The target is Activator of Hsp90 ATPase homologue 1/2-like C-terminal domain-containing protein, from Pseudomonadota.

Target sequence: MSEPQAKSLSGEVRTSMYRVMIRATIDQVWSELIRTDRPMPFFFNGQYDTPGLQNGAAFAMRTPDGKHTLVMGKVIEFEPPHRYAHTFRFTTSDDPVSIVRYVLKEVEGGVEFTLINEHSAADEVSKSEKQMAQGAKFICENLKALVETGKATMGGRMMLFMFSLMAPMTPKAALSSNWPLERAPDLSEIPAVTEEA

Starting nanobody, numbered sequentially along the chain: EVQLVESGGGLVQPGGSLRLSCAASGFDLDDSFMSWVRQAPGKGLEWIGRIFLFDFILYNPSLQSLVTISRDNSKNTLYLQMNSLRAEDTATYYCARDDPDTLEMDYWGQGTTVTVSS

Backbone model:
């Protein structure tokens, strides 16, 4: 029997990681992370468009009015309430596809929430890779604030408001009509560097 | 430890231009909210502008035509470009790191003095 399809990059991988401690139950954090019924402030007011988050499911992160899509992904790991991972592509970029992983661990006083971005090290650091590192900080801090206080951080709310004022200038490449769920990237679209111990 | 060091101040003639620098250490500028603020002699603090994540910038509307904020992540340095300077722009200029949760400035530099005079 051949081996199952891999759910991670093979070869050399470059990662970035951001971690926060959230004073809540793991179910509270998980339920906010995977919500599909409304825009999520920590995902830049993106709302999941998906048949349902589960292994193999495609998704798009669309704007609240549905007109634009900034991110496409496909779920490669879904283990409620602890682990969730997916492929990741900005619709406005030709940069290589990446992996985003979320790991939730119950600890004394709350949940250790970790966001890991994974990129093939075969390529030089891309603009998408740098944006994803800044995005990881934004996501973690605003998920924490939302769960703990009911609101994103003040800085996060200001950024989201200013982005909403810029919405008419969104590139045509991001129009949702260009991004049906069939375009969600698979692992086979991620360059691999063979490196084995 | 967090440190912010401003430089580039000095004497400049009216109508002139000047670029101020803010060298940061102990943290990465490119994932922080940063502000420029000034204080004219005998006056209160005046906020100039703030750079957010992804290089989004919000300016004080009264100064927007005078100033440009930028940063060079490879040097971990924030910049304030000032053009068409007037005597009323004479001030000590500070950079500050903003708390993203409250937008309050929690770390300040020592300041650099700009004098606009004939």
């Amino acid at each position: 029997m051949s081996e199952p399809q891999a759910k991670s990059l093979s070869g050399e991988v470059r990662t970035s990681m951001y971690r926060v401690m959230i004073r809540a139950t793991i179910d509270q954090v998980w339920s906010e992370l995977i919500r599909t019924d409304r825009p999520m402030p920590f995902f830049f007011n993106g709302q999941y468009d998906t048949p349902g988050l589960q292994n193999g499911a495609a998704f798009a992160m669309r704007t609240p009015d549905g007109k634009h899509t900034l991110v496409m992904g496909k779920v490669i790991e879904f283990e409620p309430p602890h682990r969730y991972a997916h492929t990741f592509r900005f619709t406005t970029s030709d940069d290589p596809v990446s992996i985003v992983r979320y790991v939730l661990k119950e600890v004394e006083g709350g949940v250790e929430f970790t966001l890991i971005n994974e990129h093939s090290a075969a390529d030089e650091v891309s603009k998408s890779e740098k944006q994803m590192a800044q995005g990881a900080k934004f996501i973690c801090e605003n998920l924490k604030a939302l769960v703990e206080t009911g609101k994103a951080t003040m800085g996060g709310r200001m950024m989201l408001f200013m982005f909403s004022l810029m919405a008419p200038m969104t590139p045509k490449a991001a129009l949702s009509s260009n991004w049906p769920l069939e375009r969600a990237p698979d692992l086979s679209e991620i360059p691999a560097v063979t490196e084995e111990a | 430890e967090v440190q912010l060091v401003e430089s580039g101040g000095g004497l400049v003639q009216p109508g002139g231009s000047l670029r101020l620098s803010c060298a940061a250490s102990g943290f990465d500028l490119d994932d922080s909210f940063m502000s420029w603020v000034r204080q004219a002699p005998g006056k209160g603090l005046e906020w100039i502008g703030r750079i957010f994540l992804f290089d989004f910038i919000l300016y004080n509307p009264s100064l927007q035509s005078l100033v440009t904020i930028s940063r060079d992540n490879s040097k971990n340095t924030l910049y304030l470009q000032m053009n068409s300077l007037r005597a009323e722009d004479t001030a000590t200029y500070y950079c500050a790191r903003d708390d993203p949760d409250t937008l309050e400035m929690d770390y300040w530099g020592q300041g650099t003095t700009v004098t606009v005079s004939s």

All structures and changes in binding described here are computer predictions, not lab measurements.

The first candidate carries F33W in CDR1, and it ranks lower than the starting nanobody, which is the reference until something beats it. The original phenylalanine rests against the target's G155 and M159. With tryptophan there, the model cannot place the nanobody reliably. Glycine has no side chain, so a ring can lie very close to the helix at that spot, and the larger indole probably fits the space less well.

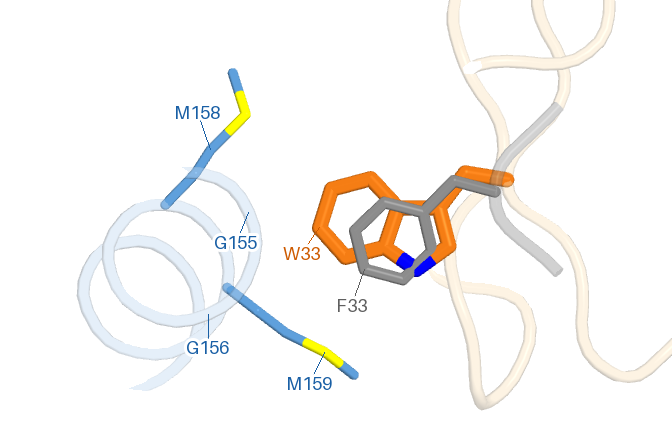
F33W beside target residues G155, G156, M158 and M159, with the old side chain in gray, the new one in orange and the target's residues in blue. Here and below, any dashes link polar atoms that lie close in one sampled model; the text goes by what most predictions agree on, which may be fewer bonds.

L58E, in CDR2, comes out behind in the prediction. The leucine only grazes M158 and M162 of the target, yet the glutamate version has no dependable binding mode. A plausible reading is that even this light contact needs to be nonpolar, since methionines offer a carboxylate little in exchange for the water it gives up.

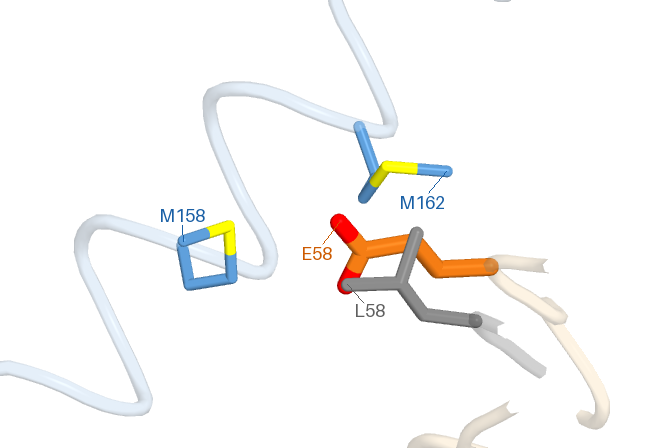
L58E with the target's M158 and M162.

With L103F in CDR3, the nanobody is far less likely to bind, by the model. In the reference, the leucine sits against target residues M154, G155 and M158, while the mutant gives no complex certain enough to inspect. Both side chains are hydrophobic, which points to shape as the problem: a longer, rigid ring may not fit where a branched leucine does.

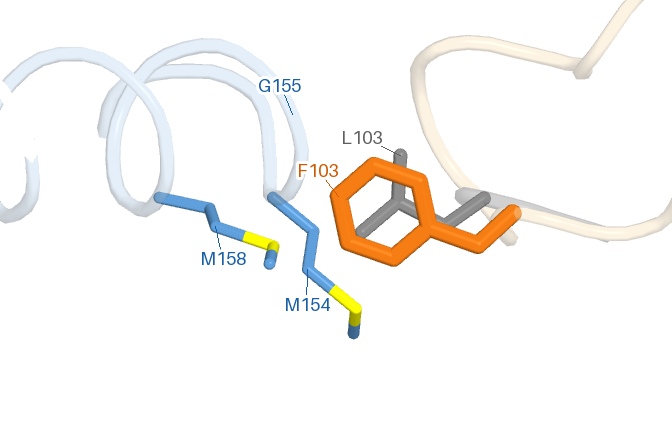
L103F next to M154, G155 and M158 of the target.

The CDR2 mutation F54N ranks far lower than the reference. The binder's F54 nestles among the target's F44, Q131, Q134, G135 and M159, bridging parts of the target that are distant in sequence. Asparagine is small and polar and presumably cannot fill that space. The model no longer settles on a position for the nanobody.

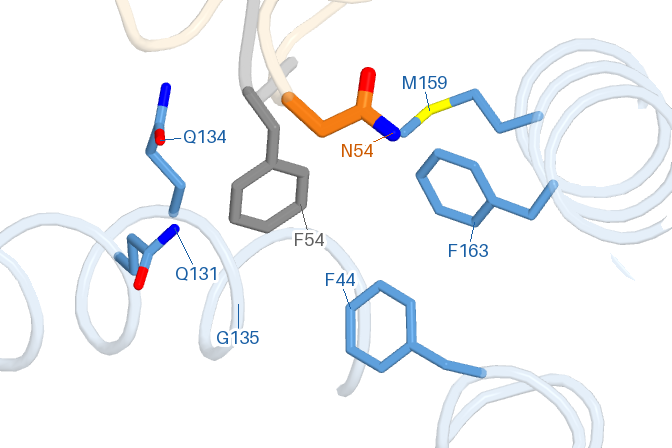
F54N laid onto the reference pose, among target residues F44, Q131, Q134, G135, M159 and F163.

One residue earlier, L53P comes out behind in the prediction. The leucine makes hydrophobic contact with F138 and M159 on the target, and the docking becomes uncertain once it is replaced. Proline has less reach, restricts the backbone and lacks an amide hydrogen, so lost packing, a distorted CDR2 or both could be responsible.

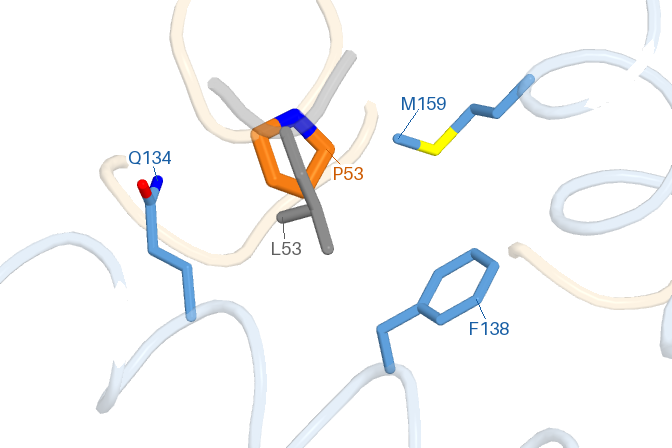
L53P overlaid on the reference pose, with the target's Q134, F138 and M159.

The candidate with F54E is less likely to bind, by the model. It gives up the ring that lies against the target's F44, M159 and the helix around Q134, and no trustworthy arrangement takes its place. Glutamate is longer than asparagine, but burying a charge beside nonpolar side chains is costly, which likely makes it a poor substitute too.

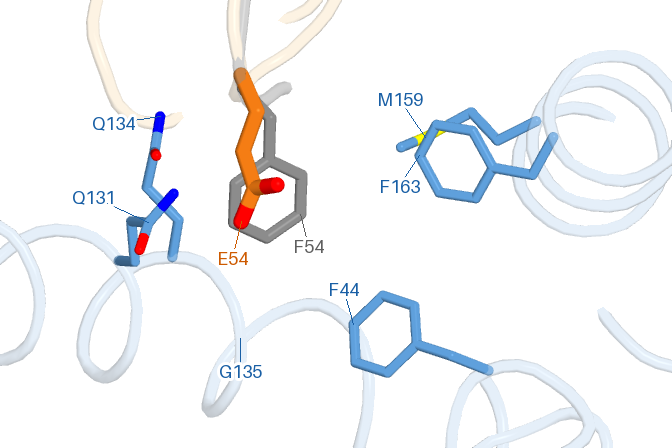
F54E superimposed on the reference pose, with target residues F44, Q131, Q134, G135, M159 and F163.

F56L, also in CDR2, ranks higher and becomes the new reference. Phenylalanine here contacts the target's M162, F163 and M166, whereas leucine contacts M159, M162 and F163. The position stays hydrophobic, but its packing shifts toward the target's M159, around which the binder's F33, F52, L53 and F54 already gather. The smaller side chain may simply sit more comfortably on this methionine-rich helix.

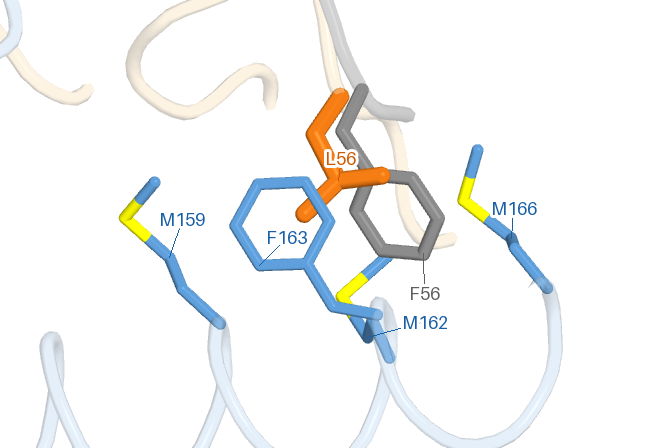
F56L against the target's M159, M162, F163 and M166.

Adding F54Y to the F56L reference puts the candidate far behind in the prediction. Before the mutation, the binder's F54 touches F44, Q131, Q134, G135 and M159 of the target and also has a backbone hydrogen bond to Q134. Afterward, the model finds no convincing complex. Tyrosine adds only a hydroxyl, so the site seems to lack either room or a polar partner at the tip of the ring.

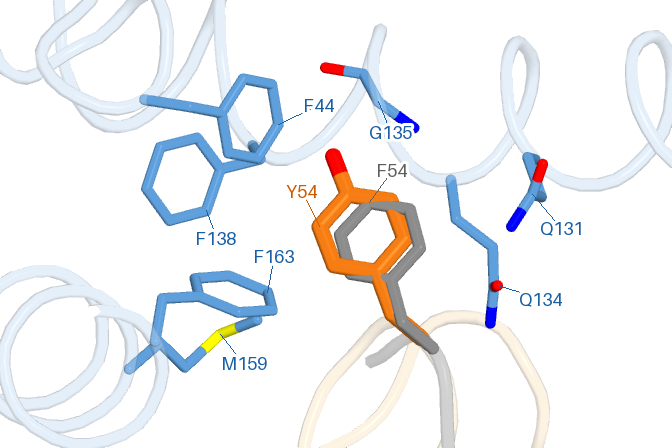
F54Y laid onto the reference pose, surrounded by target residues F44, Q131, Q134, G135, F138, M159 and F163.

In CDR3, P100M makes the nanobody more likely to bind, by the model, and the reference is now F56L+P100M. The proline contributes a main-chain hydrogen bond with the target's G155. Methionine keeps that bond and adds packing against the target's K137, E141 and T153, although the binder's L53 loses a contact with K137. Lysine and glutamate have hydrocarbon stems beneath their charged tips, and a long, flexible methionine is probably well suited to lying along them.

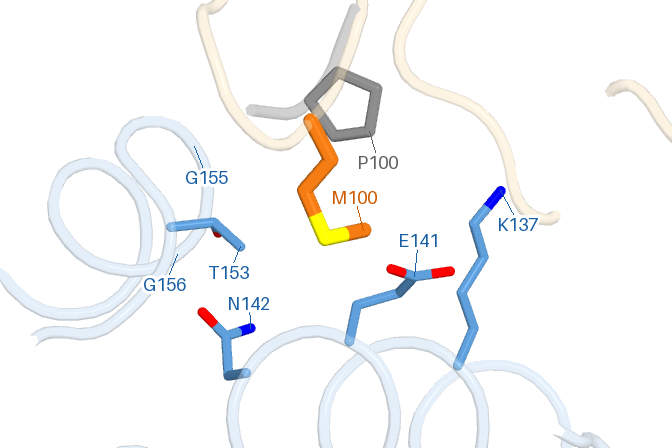
P100M with K137, E141, N142, T153, G155 and G156 of the target.

Back in CDR2, L53F comes out ahead in the prediction and is carried forward, making L53F+F56L+P100M the reference. The ring retains leucine's contacts with the target's F138 and M159 and extends to Q134 and K137. Nearby, the binder's F54 picks up the target's F163, while the binder's D31 stops packing against K137. The likely benefit is fuller coverage of this helix, with an aromatic neighbor for F138.

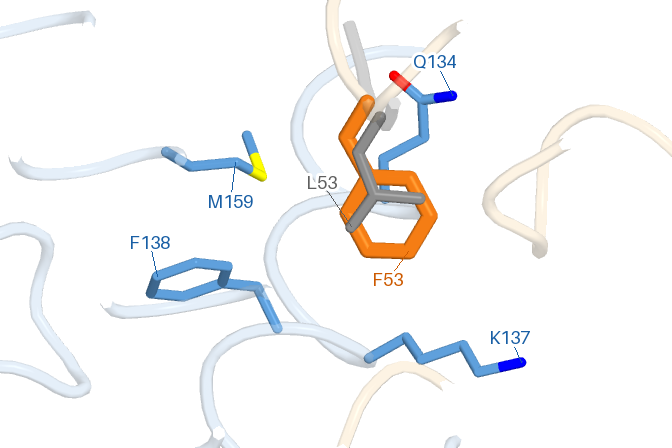
L53F beside target residues Q134, K137, F138 and M159.

F33L in CDR1 ranks far lower than that reference. Where phenylalanine covers the target's G155 and M159, leucine merely brushes G155. The effect spreads into CDR2: F53 loses its packing against the target's Q134, F54 its backbone hydrogen bond to the same residue, and L56 its contact with the target's M159. New contacts from the binder's D31 and M100 to the target's K137 and F138, respectively, do not compensate. Together with F33W, this suggests that a phenyl ring is about the size and shape the spot accepts.

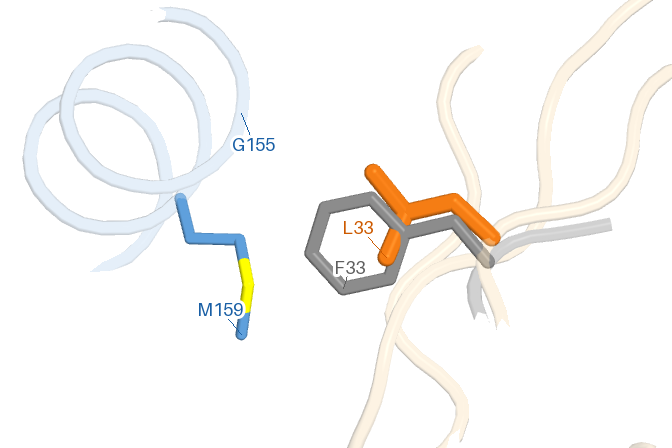
F33L with the target's G155 and M159.

F53W leaves the nanobody much less likely to bind, by the model. Tryptophan still reaches the target's K137, F138 and M159, but no longer Q134. Contacts with K137 reorganize: the binder's D30 and D31 form salt bridges to it, D31 gains packing there but loses its backbone hydrogen bond, and M100 no longer rests on it. The binder's F54 also loses the target's F163. The bulkier ring appears to disturb its neighbors, and new salt bridges are evidently no guarantee of a better ranking.

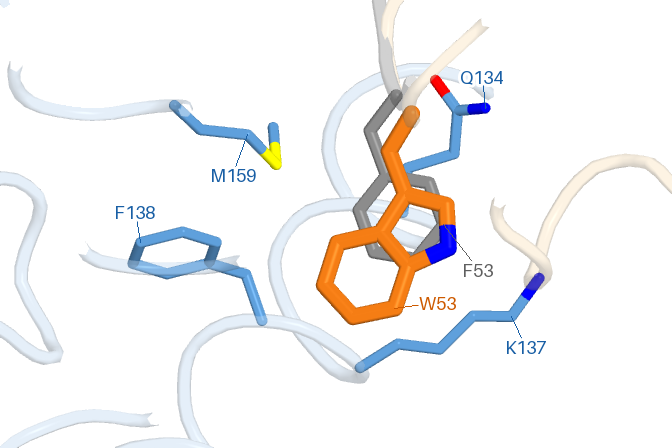
F53W next to Q134, K137, F138 and M159 of the target.

T102L in CDR3 comes out about level in the prediction, so the reference keeps its threonine. Either side chain only skims the target's M154. Elsewhere, the binder's M100 gains contact with the target's G155, and the binder's L103 loses the target's M158. Position 102 seems too peripheral for the extra hydrophobic surface to be of use.

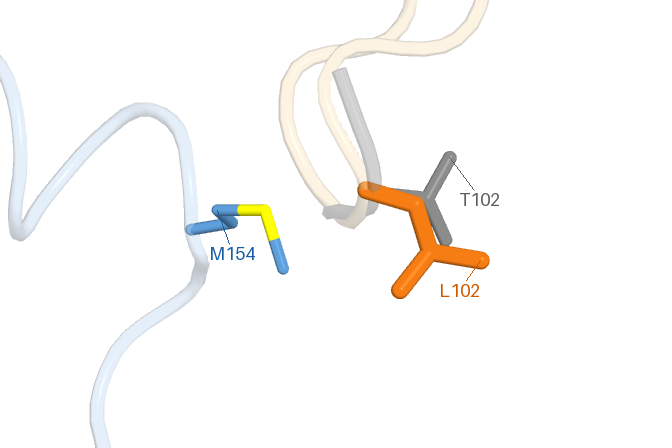
T102L and target residue M154.

The M100V candidate ranks lower. Methionine lies along the target's K137, E141 and T153, whereas valine makes only glancing contact with K137, T153, G155 and G156. The main-chain hydrogen bond with G155 passes to the binder's D101, which now presses against the target's E141 and brings like charges together. The binder's L56 also loses the target's M159 and M162. A short, beta-branched residue probably lacks methionine's reach and lets the loop settle less favorably.

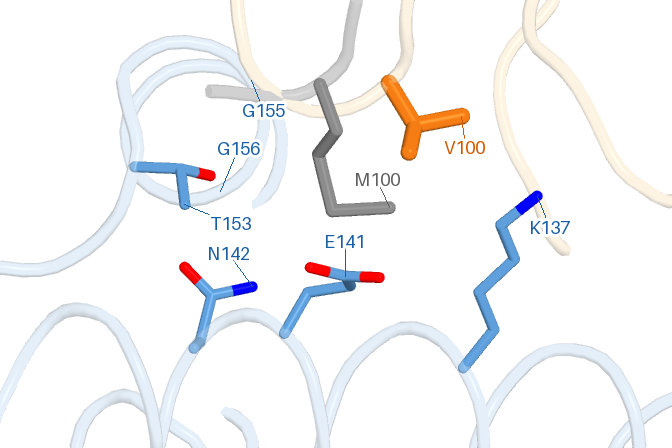
M100V among target residues K137, E141, N142, T153, G155 and G156.

With F53N, the candidate falls far behind in the prediction. The ring that spans the target's Q134, K137, F138 and M159 is gone, and the model cannot dock the mutant with any certainty. A small polar amide is presumably a poor partner for F138 and M159. Alongside leucine, proline and tryptophan at this position, it suggests a need for substantial hydrophobic bulk, with an upper limit.

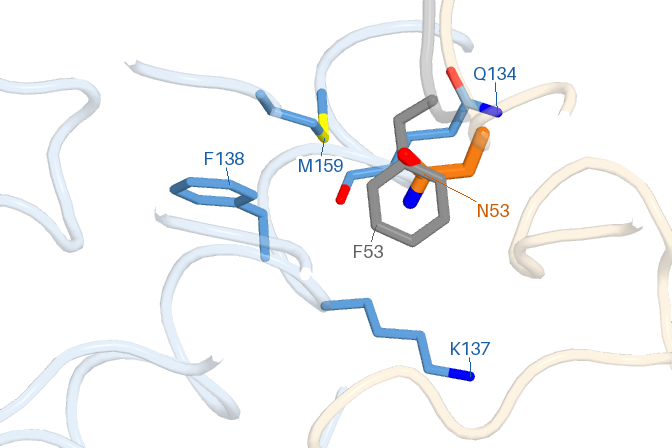
F53N overlaid on the reference pose, with the target's Q134, K137, F138 and M159.

The best design in the series is L53F+F56L+P100M. It ranks far higher than the starting nanobody, and the model is confident in its interface.

Its sequence: EVQLVESGGGLVQPGGSLRLSCAASGFDLDDSFMSWVRQAPGKGLEWIGRIFFFDLILYNPSLQSLVTISRDNSKNTLYLQMNSLRAEDTATYYCARDDMDTLEMDYWGQGTTVTVSS

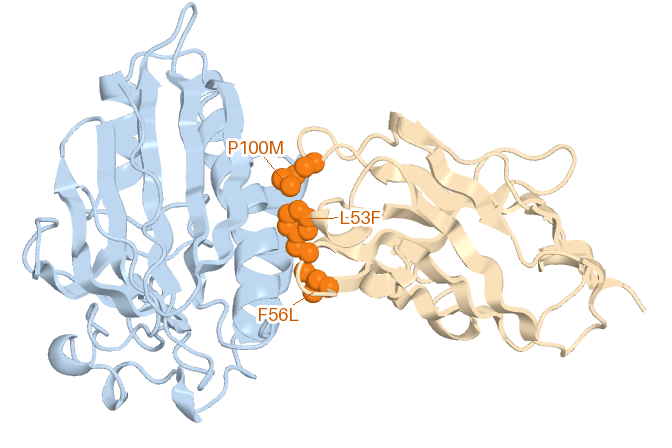
The whole final complex, with the target in pale blue, the nanobody in pale orange and the side chains changed by L53F+F56L+P100M as orange spheres.

For this target, the predictions favor closely fitted hydrophobic side chains over two helical stretches, Q131 to N142 and the methionine-rich M154 to M166. The target's M159 is the hub, contacted by the binder's F33, F52, F53, F54 and L56. Among the residues tried, phenylalanine ranks best at binder positions 33, 53 and 54, and leucine at 56, 58 and 103. Position 100 does best with a long, flexible methionine that reaches the target's K137, E141 and T153. Backbone hydrogen bonds from the binder's D30, D31, F54, M100 and D101 complete the modelled interface, though no candidate tests the side-chain preferences of D30, D31, F52 or D101.

The predictions disfavor polar or charged replacements in the binder's hydrophobic patch: asparagine at 53 or 54, glutamate at 54 or 58, and even tyrosine at 54. They also disfavor extra bulk, such as tryptophan at 33 or 53 and phenylalanine at 103, and lost reach, such as leucine at 33, proline at 53 and valine at 100. A leucine on the rim at 102 brings no predicted gain. By the model, a nonpolar side chain helps where its size and shape match the part of the target it faces.